Client: A tryptophan sits among the helices of this site on a Leptospira protein, the putative transposase with a YhgA-like domain. What does the surface around it want from an 88-residue minibinder?

The target is: MNGVELKEKLESITLQVTLGVVQRIREGDLEFITHLPGLFSLLLEIEEESKRVAILRKLLLYIYWVRDYKPSELKGILQRSNLDEYKELIVTTAQRLISEGIQQGIEKGKLEDARKMLAKGIDLKTVLEITGLTEKTLKEHGIDVRL

The starting binder is: SEEEEELAAFRASLSPDAKKIFDKLMKVVKGGKDTKKAMALFAALGSQIIKDTDKKPDNDKENDFVFVFQLIVMFKIYQTIKENEAAN

Here is the predicted structure of the unmutated complex.
Amino acid sequence: MNGVELKEKLESITLQVTLGVVQRIREGDLEFITHLPGLFSLLLEIEEESKRVAILRKLLLYIYWVRDYKPSELKGILQRSNLDEYKELIVTTAQRLISEGIQQGIEKGKLEDARKMLAKGIDLKTVLEITGLTEKTLKEHGIDVRL
Amino acid sequence: SEEEEELAAFRASLSPDAKKIFDKLMKVVKGGKDTKKAMALFAALGSQIIKDTDKKPDNDKENDFVFVFQLIVMFKIYQTIKENEAAN
């Protein structure tokens, strides 16, 4: 297979799976679980394993970020997709989410607290002291910071 | 607005070629009428993002989170196209 034909096949498969996941990311659990194994099984058509692993890792990270799945549920999806040999990616993706998501989750939780405090009439100075956020950060996230 | 800042960050994350596709897509999406063209540009943007991501080192974890951010915004664009489609 020449390099042009391989590149075109890889791009087509990767596009189908990626857009398929994106288009369905907010479906109900039953609908998403029904469609996801079929999408993931397309990755087996990617002959270069390093590319298959790279896209699978990225899509698992996306799914973990947006949806509330347990590792066992995602392992089941890999099994039904004939991708069970990659079950270790479930664990490493979860570990990466924990290391990156703790920082983002702390900030997101502080932003939500700041929004509630301002809505209840607590002054901006006090809100910034309690949450540790900056006025710039509140404005960047669309929070009305009336002084 | 937060949406404007998010779209600006998304655009900034794109390669020059992907920026061109995104700008065309957003003009069509803003018009709200030609949803078939919007969906074709949406797919072209996805294809370009995948090409651009494949050029980067596989072990660069910042690239993975940029890709996730890109997909989160792509879903929001997809929702807008589908809402426009339902309104037509």

Consultant: Every structure and binding outcome here is computed rather than measured. Each trial mutates the running best, and only improvements carry forward.

Client: Binder Gly46, in helix 3, only grazes target Leu15. Does G46L hurt binding?

Consultant: No, it is predicted to help greatly, and it carries forward. Leucine rests against target Leu15, Thr18 and Leu19, probably covering a largely nonpolar patch that glycine leaves bare.

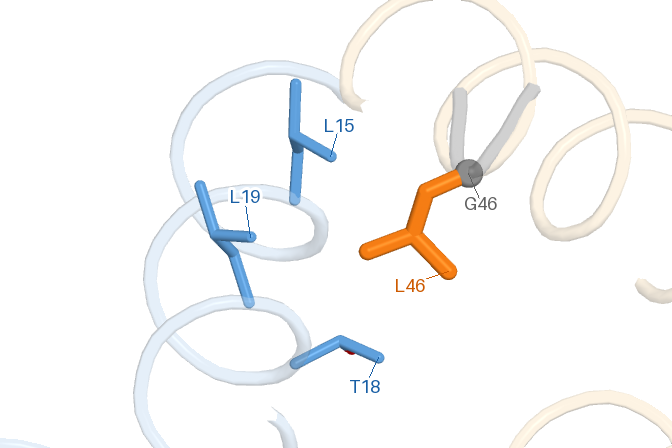
G46L beside target Leu15, Thr18 and Leu19, with the old residue gray, the new one orange and target residues blue. Dashes in these pictures mark polar contacts in a single prediction; only those that persist from model to model count as bonds in the text.

Client: Binder Lys51 touches target Glu11, and binder Leu71, in helix 4, meets target Thr18, Val22 and Tyr62. Does the variant with K51H and L71V bind more tightly than the running best?

Consultant: No, modelled binding is far weaker. The binder shifts, its histidine finds no lasting partner, and its valine reaches only target Tyr62. Either mutation could be responsible.

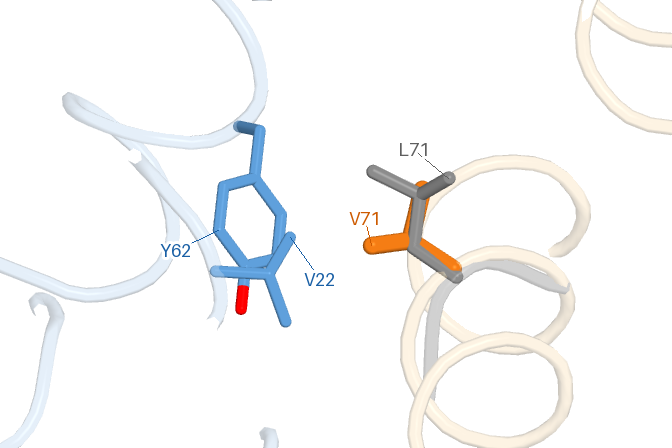
L71V near target Val22 and Tyr62, with the old binder laid onto the new pose.

Client: Does L71H alone, at that same spot, reduce affinity?

Consultant: Yes, predicted affinity falls sharply. The binder has no reliable placement, so new contacts are unknown. A polar ring probably suits this hydrophobic niche poorly.

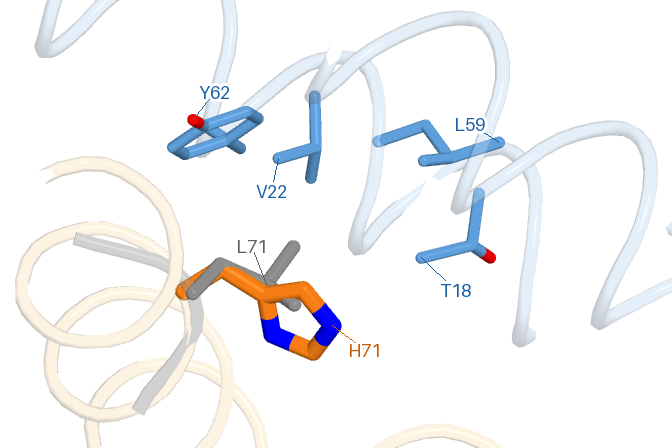
L71H among target Thr18, Val22, Leu59 and Tyr62.

Client: Binder Asp64 forms salt bridges with target Arg57, Lys58 and Arg96, while binder Phe75 lies against target Val22, Ile25 and Arg26. Do D64A and F75A together hurt binding?

Consultant: Yes, severely in the prediction, which yields no trustworthy complex. Alanine supplies neither charge nor much packing surface, but this trial cannot separate the two losses from helix 4.

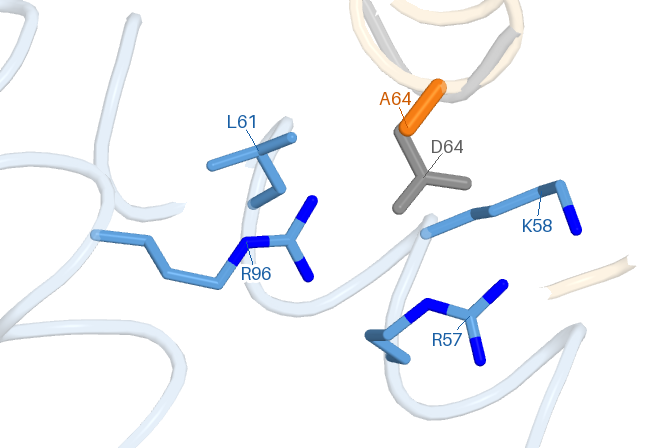
D64A near target Arg57, Lys58 and Arg96, with the variant laid onto the earlier pose.

Client: With F75N alone replacing that phenylalanine, does the binder hold more tightly?

Consultant: Yes, it is predicted to, and this becomes the running best. Asparagine stays against target Ile25 and Arg26, and hydrogen bonds to Arg26 and the Val22 backbone. Those polar partners may explain the gain, along with new salt bridges from binder Asp54 to target Lys51 and binder Asp58 to target Arg57.

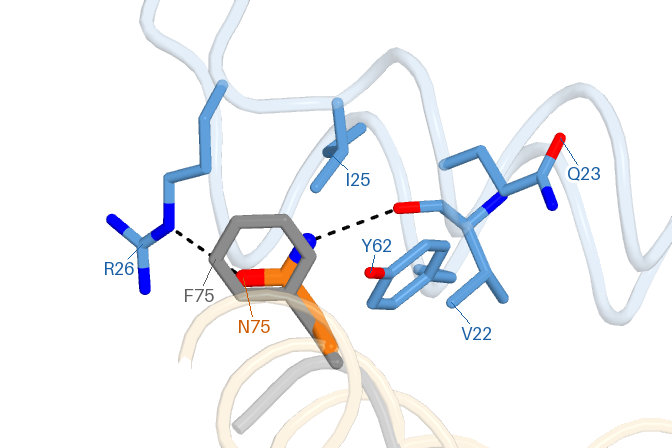
F75N beside target Val22, Ile25 and Arg26.

Client: Binder Leu71 still meets target Thr18, Val22 and Tyr62. Does L71V by itself reduce affinity?

Consultant: Yes, computed affinity decreases. Valine keeps target Val22 and Tyr62 but loses Thr18. It is hydrophobic like leucine but shorter, which suggests that reach matters here too.

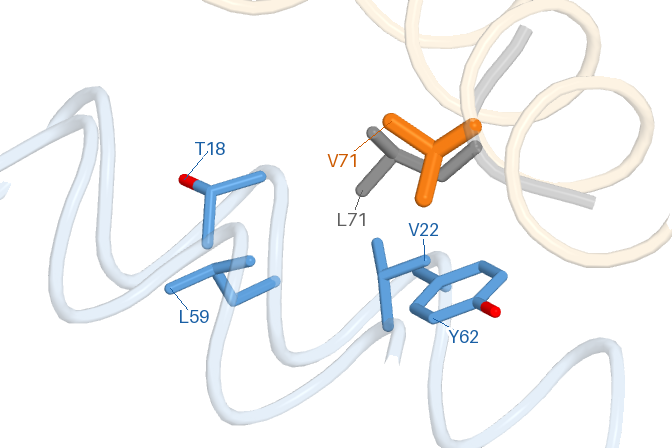
L71V among target Thr18, Val22, Leu59 and Tyr62.

Client: Binder Asp58, in a loop, has that salt bridge to target Arg57. Does D58A hurt binding?

Consultant: No, predicted binding is essentially unchanged, and the aspartate stays. Alanine hardly reaches the arginine. The bridge may be worth little, as is common where water competes for the charges.

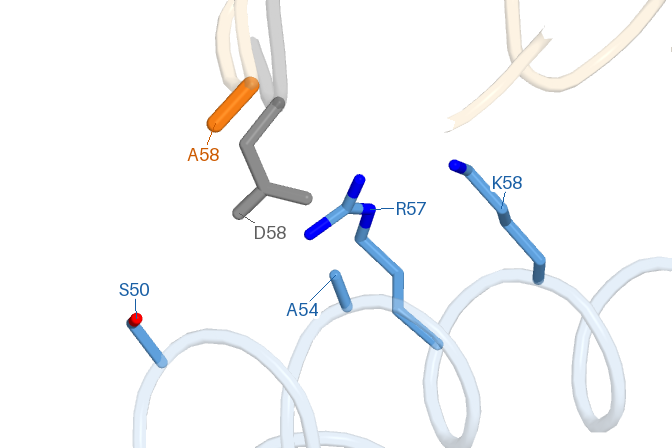
D58A near target Ser50, Ala54 and Arg57.

Client: Binder Phe65, in helix 4, touches the target's tryptophan, Trp65, plus its Leu61 and Glu100. Does the F65Y variant bind more tightly?

Consultant: No, modelled binding is about the same. Tyrosine keeps target Trp65 and Glu100, though not Leu61. Either aromatic ring seems to serve, with no evident benefit from the hydroxyl.

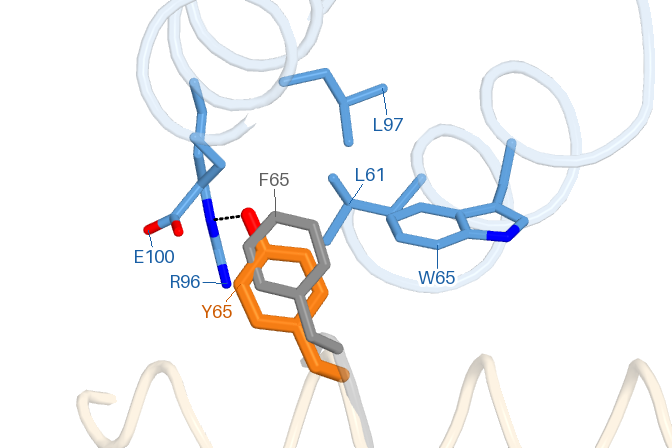
F65Y beside target Leu61, Trp65 and Glu100.

Client: Binder Met74, also in helix 4, only brushes target Val22. Does M74K reduce affinity?

Consultant: Yes, predicted affinity drops steeply, and no dependable pose emerges. That light contact does not explain it. Lysine might bring charge into a nonpolar area or unsettle the binder's own fold.

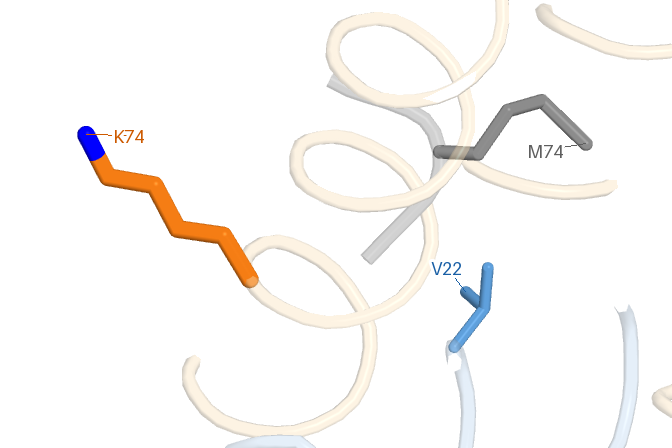
M74K near target Val22, with the variant laid onto the earlier pose.

Client: Binder Phe42, in helix 3, leans on target Leu19. Does F42R hurt binding?

Consultant: Yes, it is expected to. Arginine hydrogen bonds to target Gln23 but gives up the leucine. An added hydrogen bond apparently does not repay the lost hydrophobic packing.

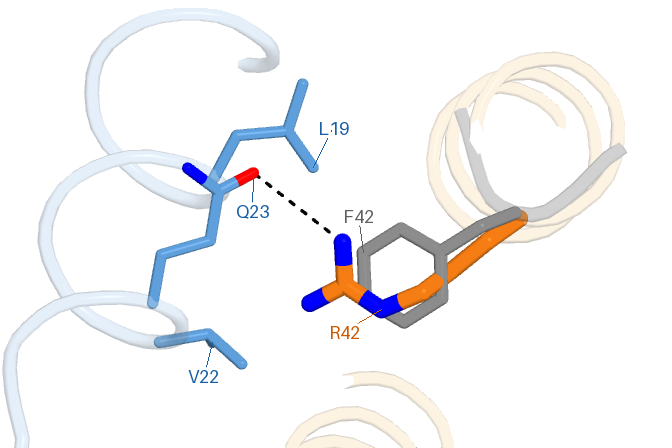
F42R near target Leu19, Val22 and Gln23.

Client: Binder Ile72, in helix 4, contacts target Tyr62, Trp65 and Val66. Does the I72V variant bind more tightly than the running best?

Consultant: No, predicted binding hardly changes. Valine retains only target Tyr62, so the isoleucine's other contacts probably contribute little.

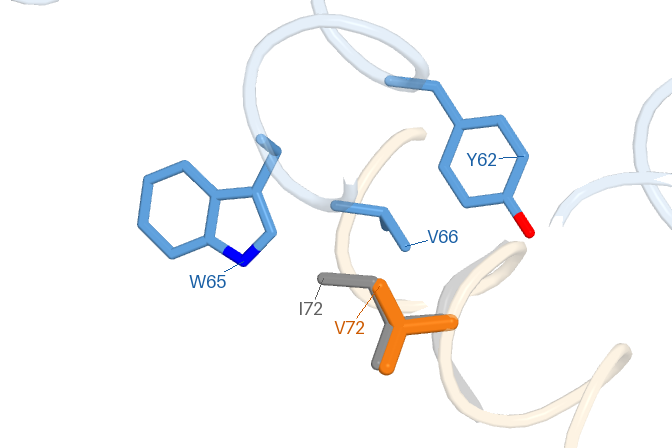
I72V beside target Tyr62, Trp65 and Val66.

Client: Binder Leu46 covers target Leu15, Thr18 and Leu19. Does L46Y reduce affinity?

Consultant: Yes, computed affinity is far lower. Tyrosine keeps those partners and adds hydrogen bonds to target Thr18 and Leu19, but binder Phe42 and Ser47 lose their hold on the target's leucines. The larger ring may be crowding out its neighbours.

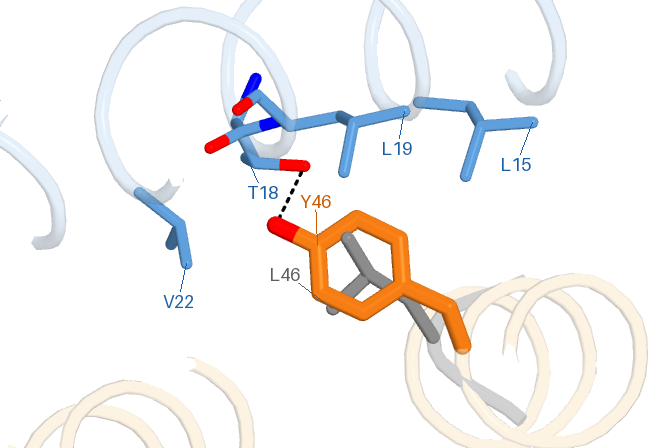
L46Y against target Leu15, Thr18 and Leu19.

Client: Binder Ser47 sits against target Leu15. Does S47A hurt binding?

Consultant: No, binding is essentially level in the prediction. Alanine touches the same leucine, suggesting that the serine hydroxyl is dispensable.

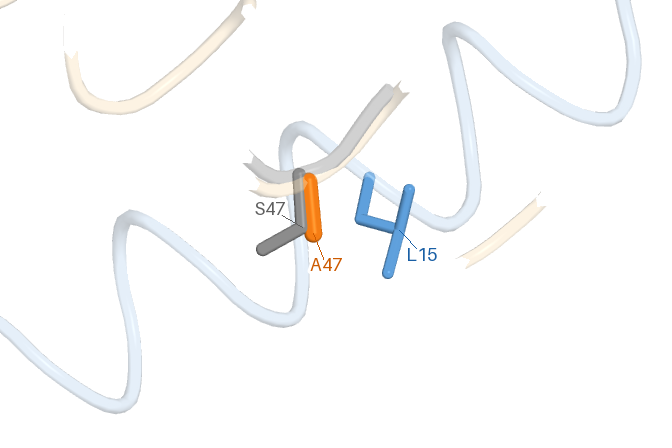
S47A beside target Leu15.

Client: Binder Asp58 still pairs with target Arg57. Does the D58Y variant bind more tightly?

Consultant: No, modelled binding is much the same. Tyrosine trades the salt bridge for packing against target Ser50, Lys51 and Ala54. With alanine also tolerated, this loop position looks permissive.

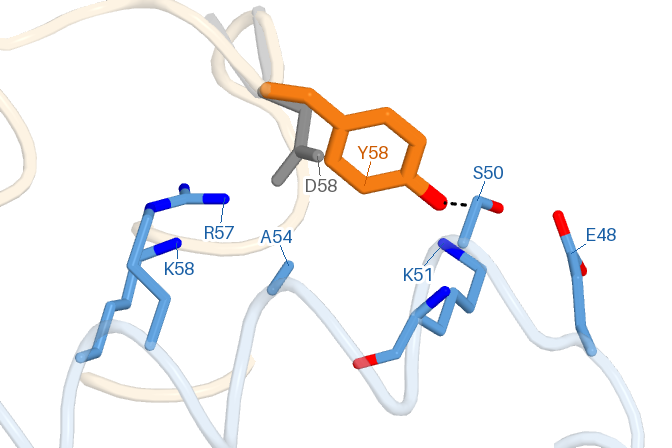
D58Y near target Ser50, Lys51, Ala54 and Arg57.

Client: Binder Asp54, in helix 3, pairs with target Lys51, and binder Lys61, in helix 4, skims target Arg96. Do D54Y and K61R together reduce affinity?

Consultant: No, predicted affinity increases, and both carry forward. The tyrosine lies against target Leu10, Thr14 and Lys51 and hydrogen bonds to Thr14. The arginine sits near target Arg96, a like charge. The tyrosine's contacts offer a plausible explanation, but neither mutation is tested alone.

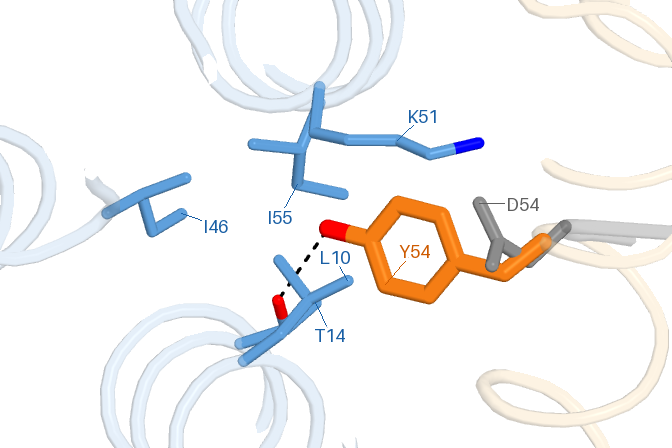
D54Y among target Leu10, Thr14 and Lys51.

Client: Binder Ile50 now touches target Thr14 and Leu15, and binder Ile72 touches target Tyr62 and Trp65. Do I50W and I72K hurt binding?

Consultant: Yes, the pair weakens predicted binding. The new tryptophan reaches target Thr14, Thr18, Ile55 and Lys58, while binder Tyr54 loses its packing against target Leu10 and Thr14. The new lysine lies along target Tyr62, Trp65 and Val66. Crowding, charge on a nonpolar surface, or both could be the cause.

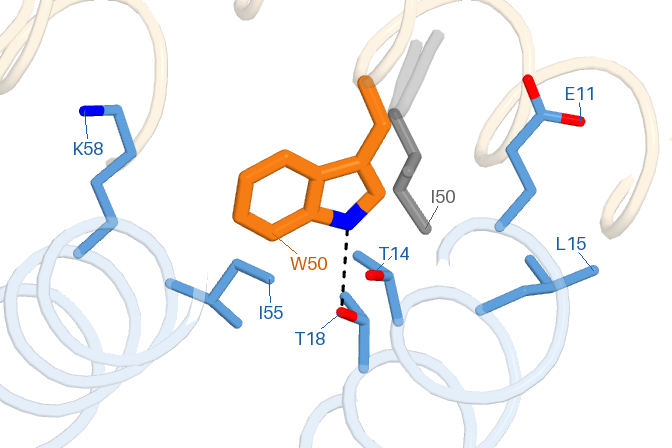
I50W near target Thr14, Thr18, Ile55 and Lys58.

Client: Binder Asp64 bridges to target Arg57, Lys58 and Arg96. Does the D64Y variant bind more tightly than the running best?

Consultant: No, computed binding is far weaker. Tyrosine touches those residues and hydrogen bonds to target Arg57, but the salt bridges vanish. This positive cluster probably needs a negative partner.

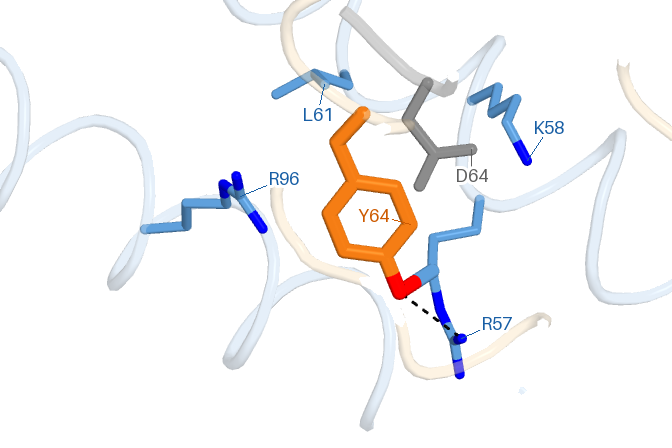
D64Y among target Arg57, Lys58, Leu61 and Arg96.

Client: Does L71R, where the binder's leucine meets target Thr18, Val22 and Tyr62, reduce affinity?

Consultant: Yes, predicted affinity plunges, leaving no credible bound arrangement. Burying a charge there is probably costly, in keeping with the poor showing of polar histidine.

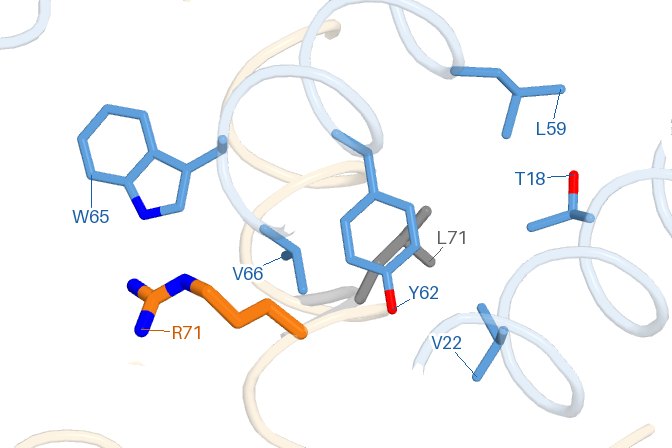
L71R near target Thr18, Val22 and Tyr62, with the variant laid onto the earlier pose.

Client: Which design comes out best overall?

Consultant: The one carrying G46L, F75N, D54Y and K61R. It is predicted to bind far better than the start, with a confidently modelled interface.

Its sequence is: SEEEEELAAFRASLSPDAKKIFDKLMKVVKGGKDTKKAMALFAALLSQIIKDTYKKPDNDRENDFVFVFQLIVMNKIYQTIKENEAAN

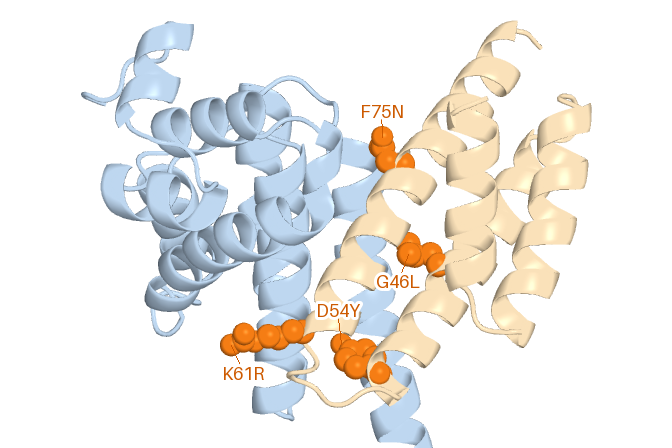
The final complex, with the target pale blue, the binder pale orange and side chains that differ from the start as orange spheres.

Client: So what does this target want from a binder?

Consultant: The predictions favor well-fitted hydrophobic side chains on binder helices 3 and 4: Leu46 over target Leu15, Thr18 and Leu19, Phe42 against target Leu19, and Leu71 between target Thr18, Val22 and Tyr62. Around these, they favor binder Asp64 facing the target's positive cluster, binder Asn75 hydrogen bonding to target Val22 and Arg26, and binder Tyr54 with Arg61, supported only as a pair.

Binder positions 47, 58, 65 and 72 show some latitude, although only the loop position, 58, is shown to accept very different side chains. The predictions argue against a shorter, polar or charged residue at 71, a bulky ring at 46, positive charge at 42 or 74, losing the acid at 64, and combining I50W with I72K. They favor matching size and charge to each patch over simply adding contacts.